The target is a bacterial DUF5615 domain-containing protein.

Target sequence: MKLLFDENLSPKLPSRLADIFPNSLHVRDVDMKSTVDPIVWDYAKSNDLIIVSKDSDMHDLSLVFGNPPKVIWIRLGNCSTSQVERLLRRDFEAIDLFYQDKYLSLLALA

Starting nanobody, numbered sequentially along the chain: QVQLVESGGGLVQAEGSLRLSCLVSGDVSNIGFMGWYRQAPGKQREFVARIYSNGEIFYADSVRGRFTISKDNSKKTLYLQMGSLQPEDTAVYYCRLLSGRDYWGQGTQVTVSS

Backbone model:
Amino acid sequence: MKLLFDENLSPKLPSRLADIFPNSLHVRDVDMKSTVDPIVWDYAKSNDLIIVSKDSDMHDLSLVFGNPPKVIWIRLGNCSTSQVERLLRRDFEAIDLFYQDKYLSLLALA
Amino acid sequence: QVQLVESGGGLVQAEGSLRLSCLVSGDVSNIGFMGWYRQAPGKQREFVARIYSNGEIFYADSVRGRFTISKDNSKKTLYLQMGSLQPEDTAVYYCRLLSGRDYWGQGTQVTVSS
């Protein structure tokens, strides 16, 4: 499973989580601005990346852009990079099942 | 060729204790986590406990406070200390290792009688 982290998340997350999500990226790593951009969604679809964002619009954007790509919506509000990392590690089983699921487009984590 | 071999299962009375072991054989690099999972008859395999390479530990809510995961890197062994066992804990317990590849043991049976 590979993740694509939105601009509002730390660009250090791909390296911090490389032990369980190898080959993950931040939008900065691919010279992209934001996951609100349709080009970013096409890139994620083409490269089997799961979009990860705190943006409250993720539910609506997932409906517009479709699955693939899948989306993880982080509902922590103001949170540290360490809190995001811990959440993704805590919920690894839910993420793994979500990735395998044929129909689910969005996973909300809190 | 990585192999995981569970041991320490058996029959125990309710409120009893067991310690499960998982021996890792072969060369493994870049370990993400090791964990314990269980499957009761007629149910899906469920998460029990996980220990990450960074030392963080997570438990299923159903076992929190009763079970303790630990590892001994020198012995290449993962442990699950199970206390206050209940009949609902009856299952086959599996060891898992994620390191870029996903490795599973063959399982060890735990049966808790009332």

All structures here are computed models, so every effect on binding is a prediction rather than a measurement.

The first round tried E56→D/L98→N: a worse predicted binder. In the starting design, E56 in CDR2 formed a salt bridge with the target's R86, and L98 in CDR3 lay against the target's I20 and F92. The variant had no reliable pose. Aspartate keeps the charge but shortens the reach, while asparagine brings a polar amide to a hydrophobic patch, so either substitution could have been responsible. The starting design remained the incumbent.

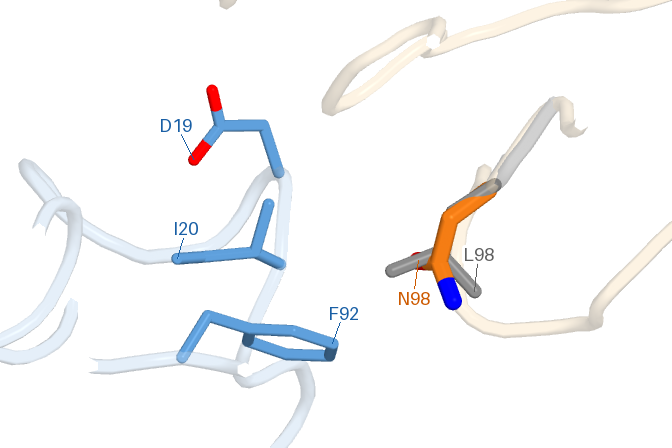
L98→N near target D19, I20 and F92, with the old side chain gray, the new one orange and target residues blue. Each close-up shows one of several predicted models, with close polar atoms joined by dashes; the description keeps to bonds found in a majority of the models.

The binder was next changed by S53→Q/L98→F, and the prediction was enhanced binding. In CDR2, S53 had hydrogen-bonded to the target's D19, which glutamine only grazed. F98 kept the leucine's contacts with target I20 and F92. A broad aromatic ring plausibly covered that hydrophobic pair better, although the two substitutions were not tested separately. Both entered the incumbent.

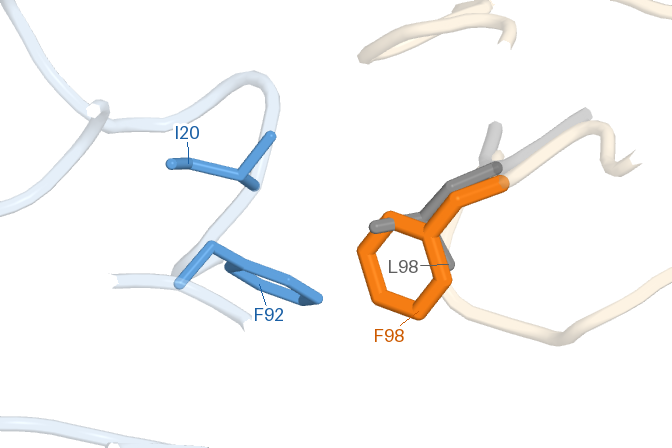
L98→F beside target I20 and F92.

The short version for N54→W was likely much worse binding. This CDR2 asparagine had only brushed the target's E85 and R89, yet tryptophan left the model without a trustworthy pose. Such light contacts did not explain the loss; perhaps the loop depended on asparagine for its shape. N54 stayed.

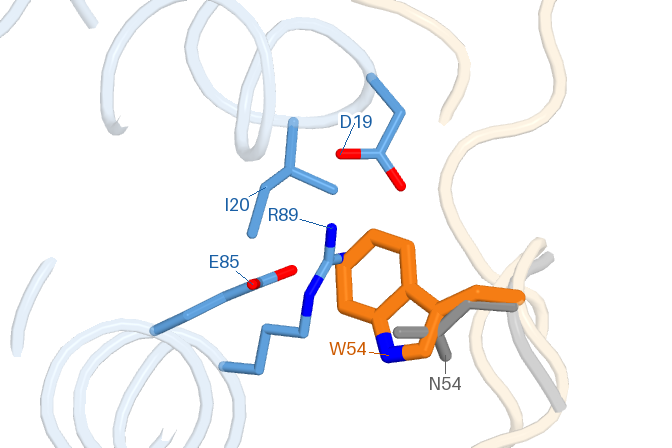
N54→W overlaid on the earlier pose, with target D19, I20, E85 and R89.

The predicted effect of F33→L on affinity was detrimental. F33 in CDR1 had rested on the target's I20 and F92, and the leucine variant could not be placed with confidence. Leucine is also hydrophobic, so the result suggested that the size or flat face of the ring mattered here. The incumbent kept F33.

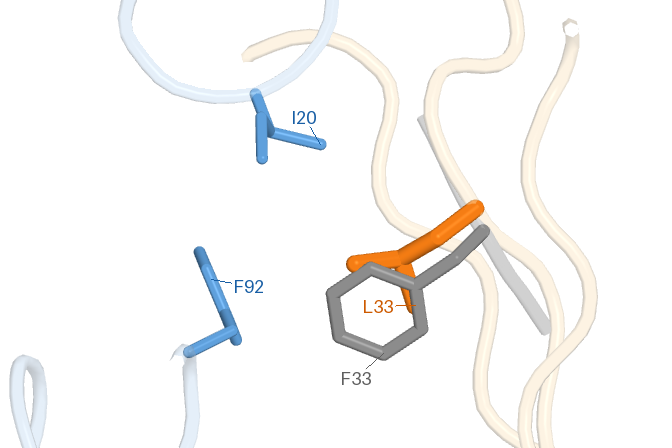
F33→L beside target I20 and F92.

Taken on its own, R50→K appeared to favor binding strongly in the model. R50 in CDR2 had hydrogen-bonded to the backbone of target R89 and R90 and formed a salt bridge with target E93. Lysine preserved these interactions and also packed against R90 and E93, although the binder's R96 lost its own salt bridge to E93. A compact ammonium group may have fitted this site more snugly than arginine's wide guanidinium. K50 was carried forward.

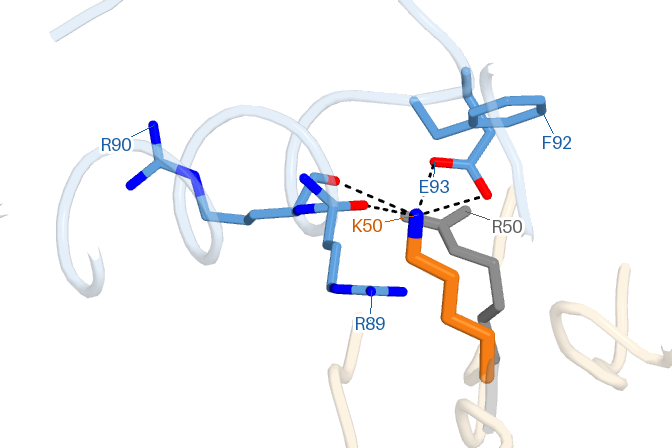
R50→K among target R89, R90, F92 and E93.

Then came K50→R/F58→M: a far worse predicted binder. The pair undid the lysine substitution and removed a CDR2 ring that had lain against the target's R89 and R90. No dependable pose emerged. Flexible methionine may be a poor stand-in for a ring against arginines, but the return to R50 could have explained the loss by itself. Neither was kept.

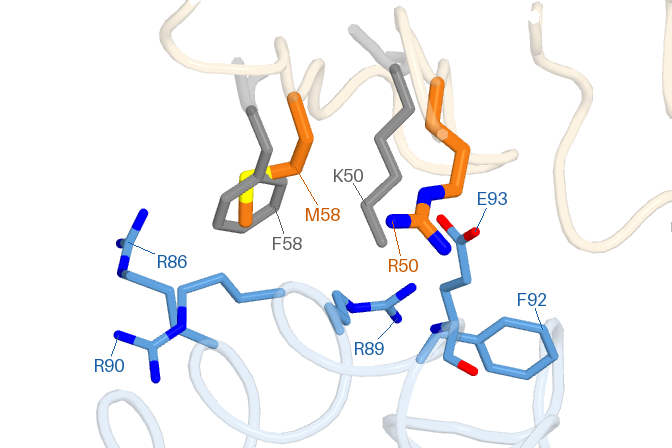
K50→R/F58→M with target R86, R89, R90, F92 and E93.

The next round made N54→D, and severe impairment was predicted. The faint contacts with target E85 and R89 gave way to an uncertain pose. Aspartate is nearly the same size as asparagine, so bulk alone could not account for both results at this position. A negative charge near E85 may have been unwelcome, or the loop may have needed the amide. N54 was retained.

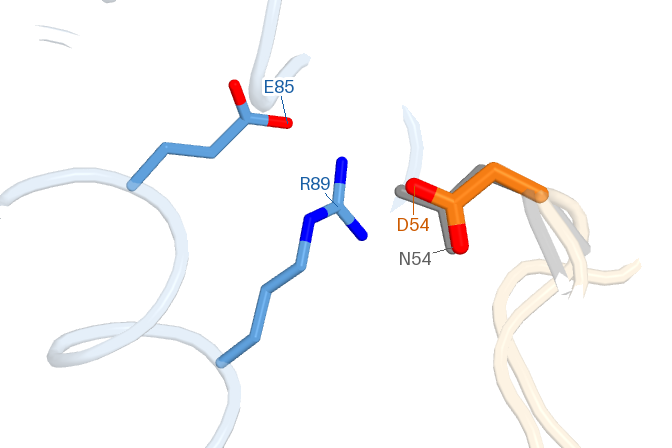
N54→D overlaid on the earlier pose, with target E85 and R89.

For Y52→E, the forecast was much weaker binding. Y52 in CDR2 had packed against the target's I20 and R89 and hydrogen-bonded to the R89 backbone. Glutamate might seem a natural partner for arginine, but it yielded no credible pose. The site probably needed the tyrosine's combination of ring and hydroxyl, and the incumbent stood.

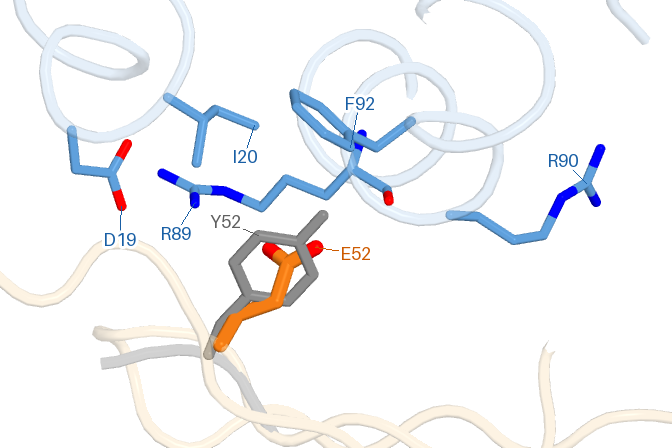
Y52→E overlaid on the earlier pose, with target D19, I20, R89, R90 and F92.

The computed effect of G32→A on affinity was beneficial. This CDR1 glycine had hardly reached the target's D19 and I20, whereas alanine settled against D19. Its methyl group may have filled a small gap or steadied the loop. Elsewhere, the binder's R96 lost a salt bridge to the target's D96, while the binder's D102 no longer sat near that same negative residue, removing a possible repulsion. A32 joined the incumbent.

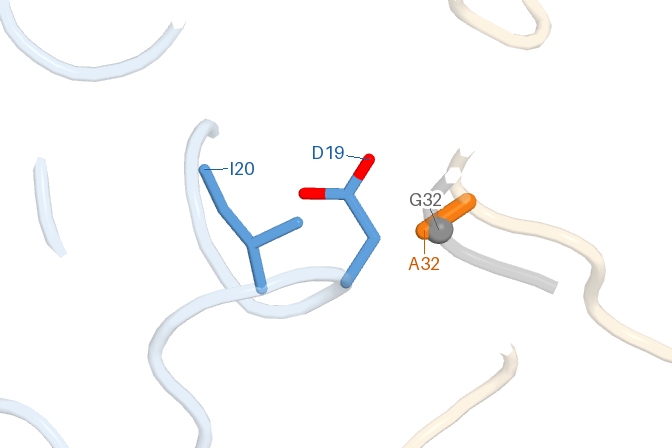
G32→A beside target D19 and I20.

By itself, E56→W appeared to favor binding in the prediction. Glutamate had both packed against and formed a salt bridge with the target's R86. Tryptophan gave up the charge pair but spread across target E85, R86 and R89. The long side chains of these helical residues offer a surface for a large ring, and that broader packing apparently outweighed the salt bridge. W56 was adopted.

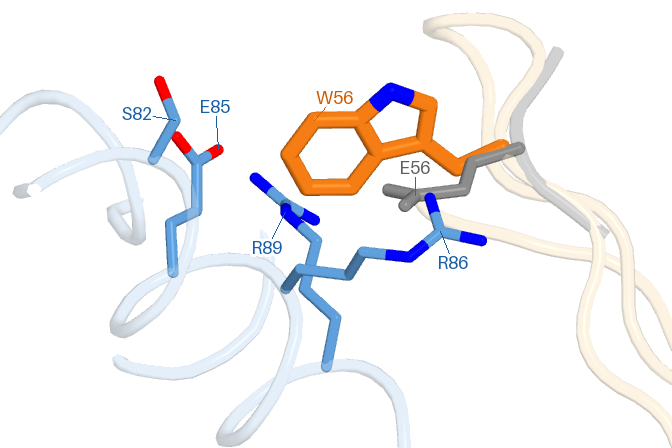
E56→W with target S82, E85, R86 and R89.

Y52→K followed: a much poorer predicted binder. With the tyrosine's packing on target I20 and R89 and its backbone hydrogen bond removed, the model found no convincing pose. Both charge signs had now fared badly here, pointing to the missing tyrosine as the common cause. Y52 stayed.

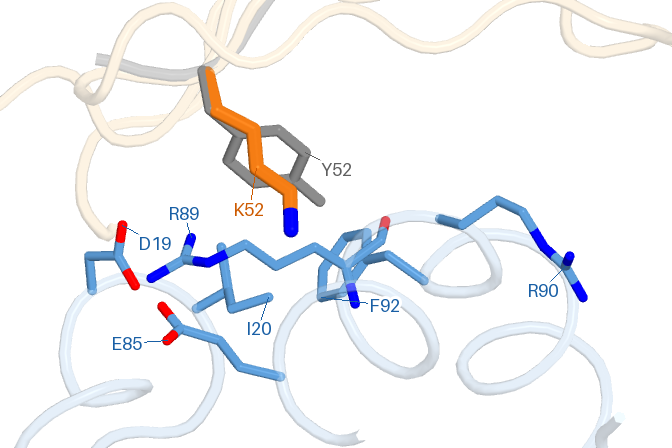
Y52→K overlaid on the earlier pose, with target D19, I20, E85, R89, R90 and F92.

The binder was then changed by A32→G/F58→Y, with a large predicted impairment. A32 had contacted the target's D19, and F58 had lain across the target's R86, R89 and R90. The variant's pose was unreliable. Earlier designs had tolerated G32, which cast some suspicion on the added hydroxyl at 58, but this round could not separate the two. Both were discarded.

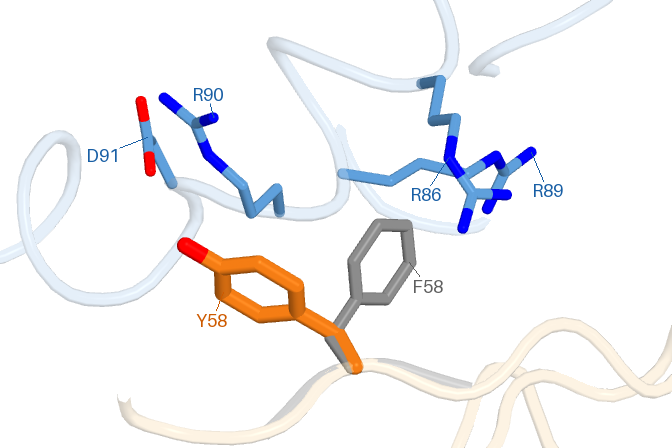
F58→Y overlaid on the earlier pose, with target R86, R89, R90 and D91.

In short, F58→W meant likely far worse binding. Phenylalanine had fitted against target R86, R89 and R90, but tryptophan could not be confidently positioned. Since the side chain was still aromatic, the site seemed to select for phenylalanine's particular size and shape. The incumbent was unchanged.

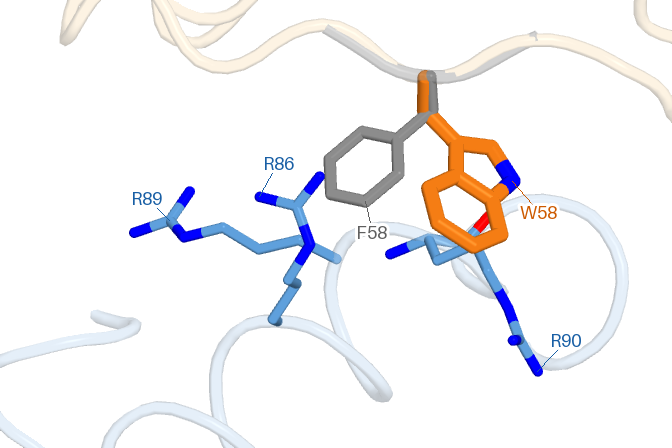
F58→W overlaid on the earlier pose, with target R86, R89 and R90.

The modeled effect of K50→R alone was strongly detrimental. The pose shifted, and arginine formed a salt bridge with the target's D57 in place of lysine's contacts with R89, R90 and E93. The binder's F47, F58 and F98 also lost their packing on target E93, R86 and F92, respectively. Arginine had occupied the original site in the starting design, so it was not impossible there, but the comparison again supported lysine as the better fit. K50 remained.

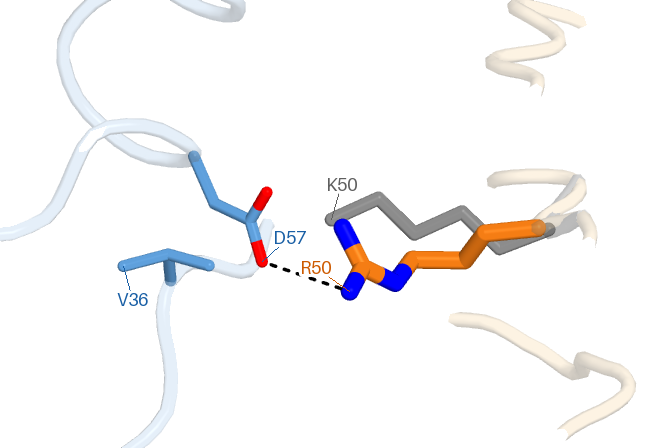
K50→R with the earlier binder overlaid on the new pose, showing target V36 and D57.

Taken alone, Y52→R appeared to disfavor binding heavily in the model. No reliable pose replaced the tyrosine's contacts with target I20 and R89. Arginine has a flat end group and can donate hydrogen bonds, but it evidently could not imitate the phenol ring, and its charge may have repelled R89. Y52 was kept.

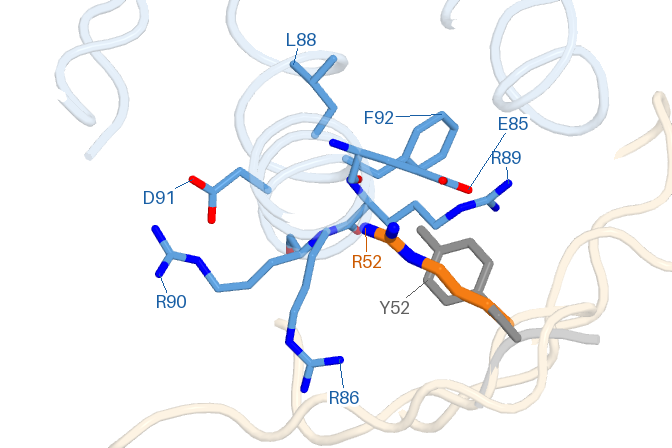
Y52→R overlaid on the earlier pose, with target E85, R86, L88, R89, R90, D91 and F92.

Next was A32→K: a far worse predicted binder. Alanine had sat against the target's D19, and although lysine could in principle pair with that acid, the pose became uncertain. A spot suited to a methyl group probably lacked room for so long a side chain. A32 stayed.

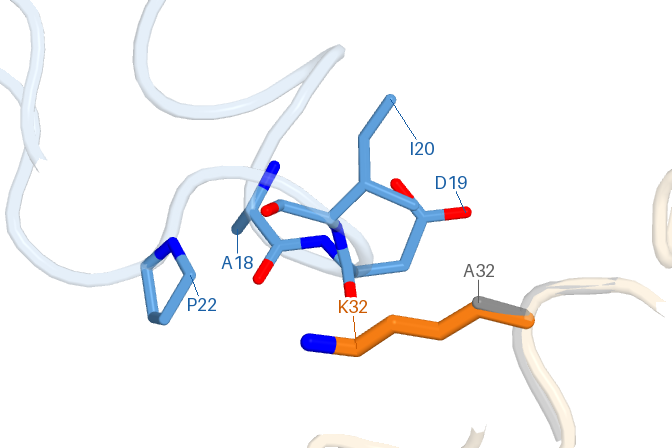
A32→K overlaid on the earlier pose, with target A18, D19, I20 and P22.

The best design overall carried G32→A/R50→K/S53→Q/E56→W/L98→F. It had a confidently modeled interface and was predicted to bind far better than the starting nanobody.

Final sequence: QVQLVESGGGLVQAEGSLRLSCLVSGDVSNIAFMGWYRQAPGKQREFVAKIYQNGWIFYADSVRGRFTISKDNSKKTLYLQMGSLQPEDTAVYYCRLFSGRDYWGQGTQVTVSS

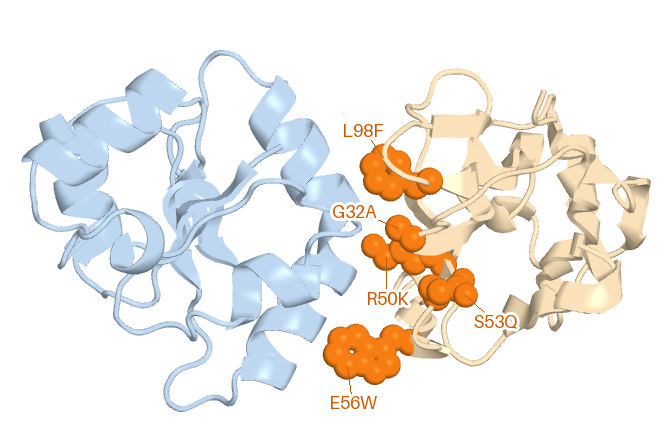
The final complex, with the target pale blue, the binder pale orange and the side chains that differ from the start as orange spheres.

Against this target, the predictions favor aromatic packing around a well-fitted positive charge. The binder's F33 and F98 cover the target's hydrophobic I20 and F92, while Y52 spans I20 and R89 and hydrogen-bonds to the R89 backbone. Along the target's helix, a broad tryptophan at binder position 56 covers E85, R86 and R89, and phenylalanine at 58 lies against R86, R89 and R90. Lysine at 50 ties the R89 and R90 backbone to a salt bridge with E93, a target residue also contacted by the framework's Y37 and F47. At the edge, the models prefer a small alanine at binder position 32, against target D19, and asparagine at 54.

The predictions argue against leucine at 33, arginine at 50, charged residues at 52, tryptophan or aspartate at 54, a larger ring at 58 and lysine at 32. Above all, they discourage choosing a side chain only because an opposite charge lies nearby, since on this surface fit appeared to matter more than charge pairing.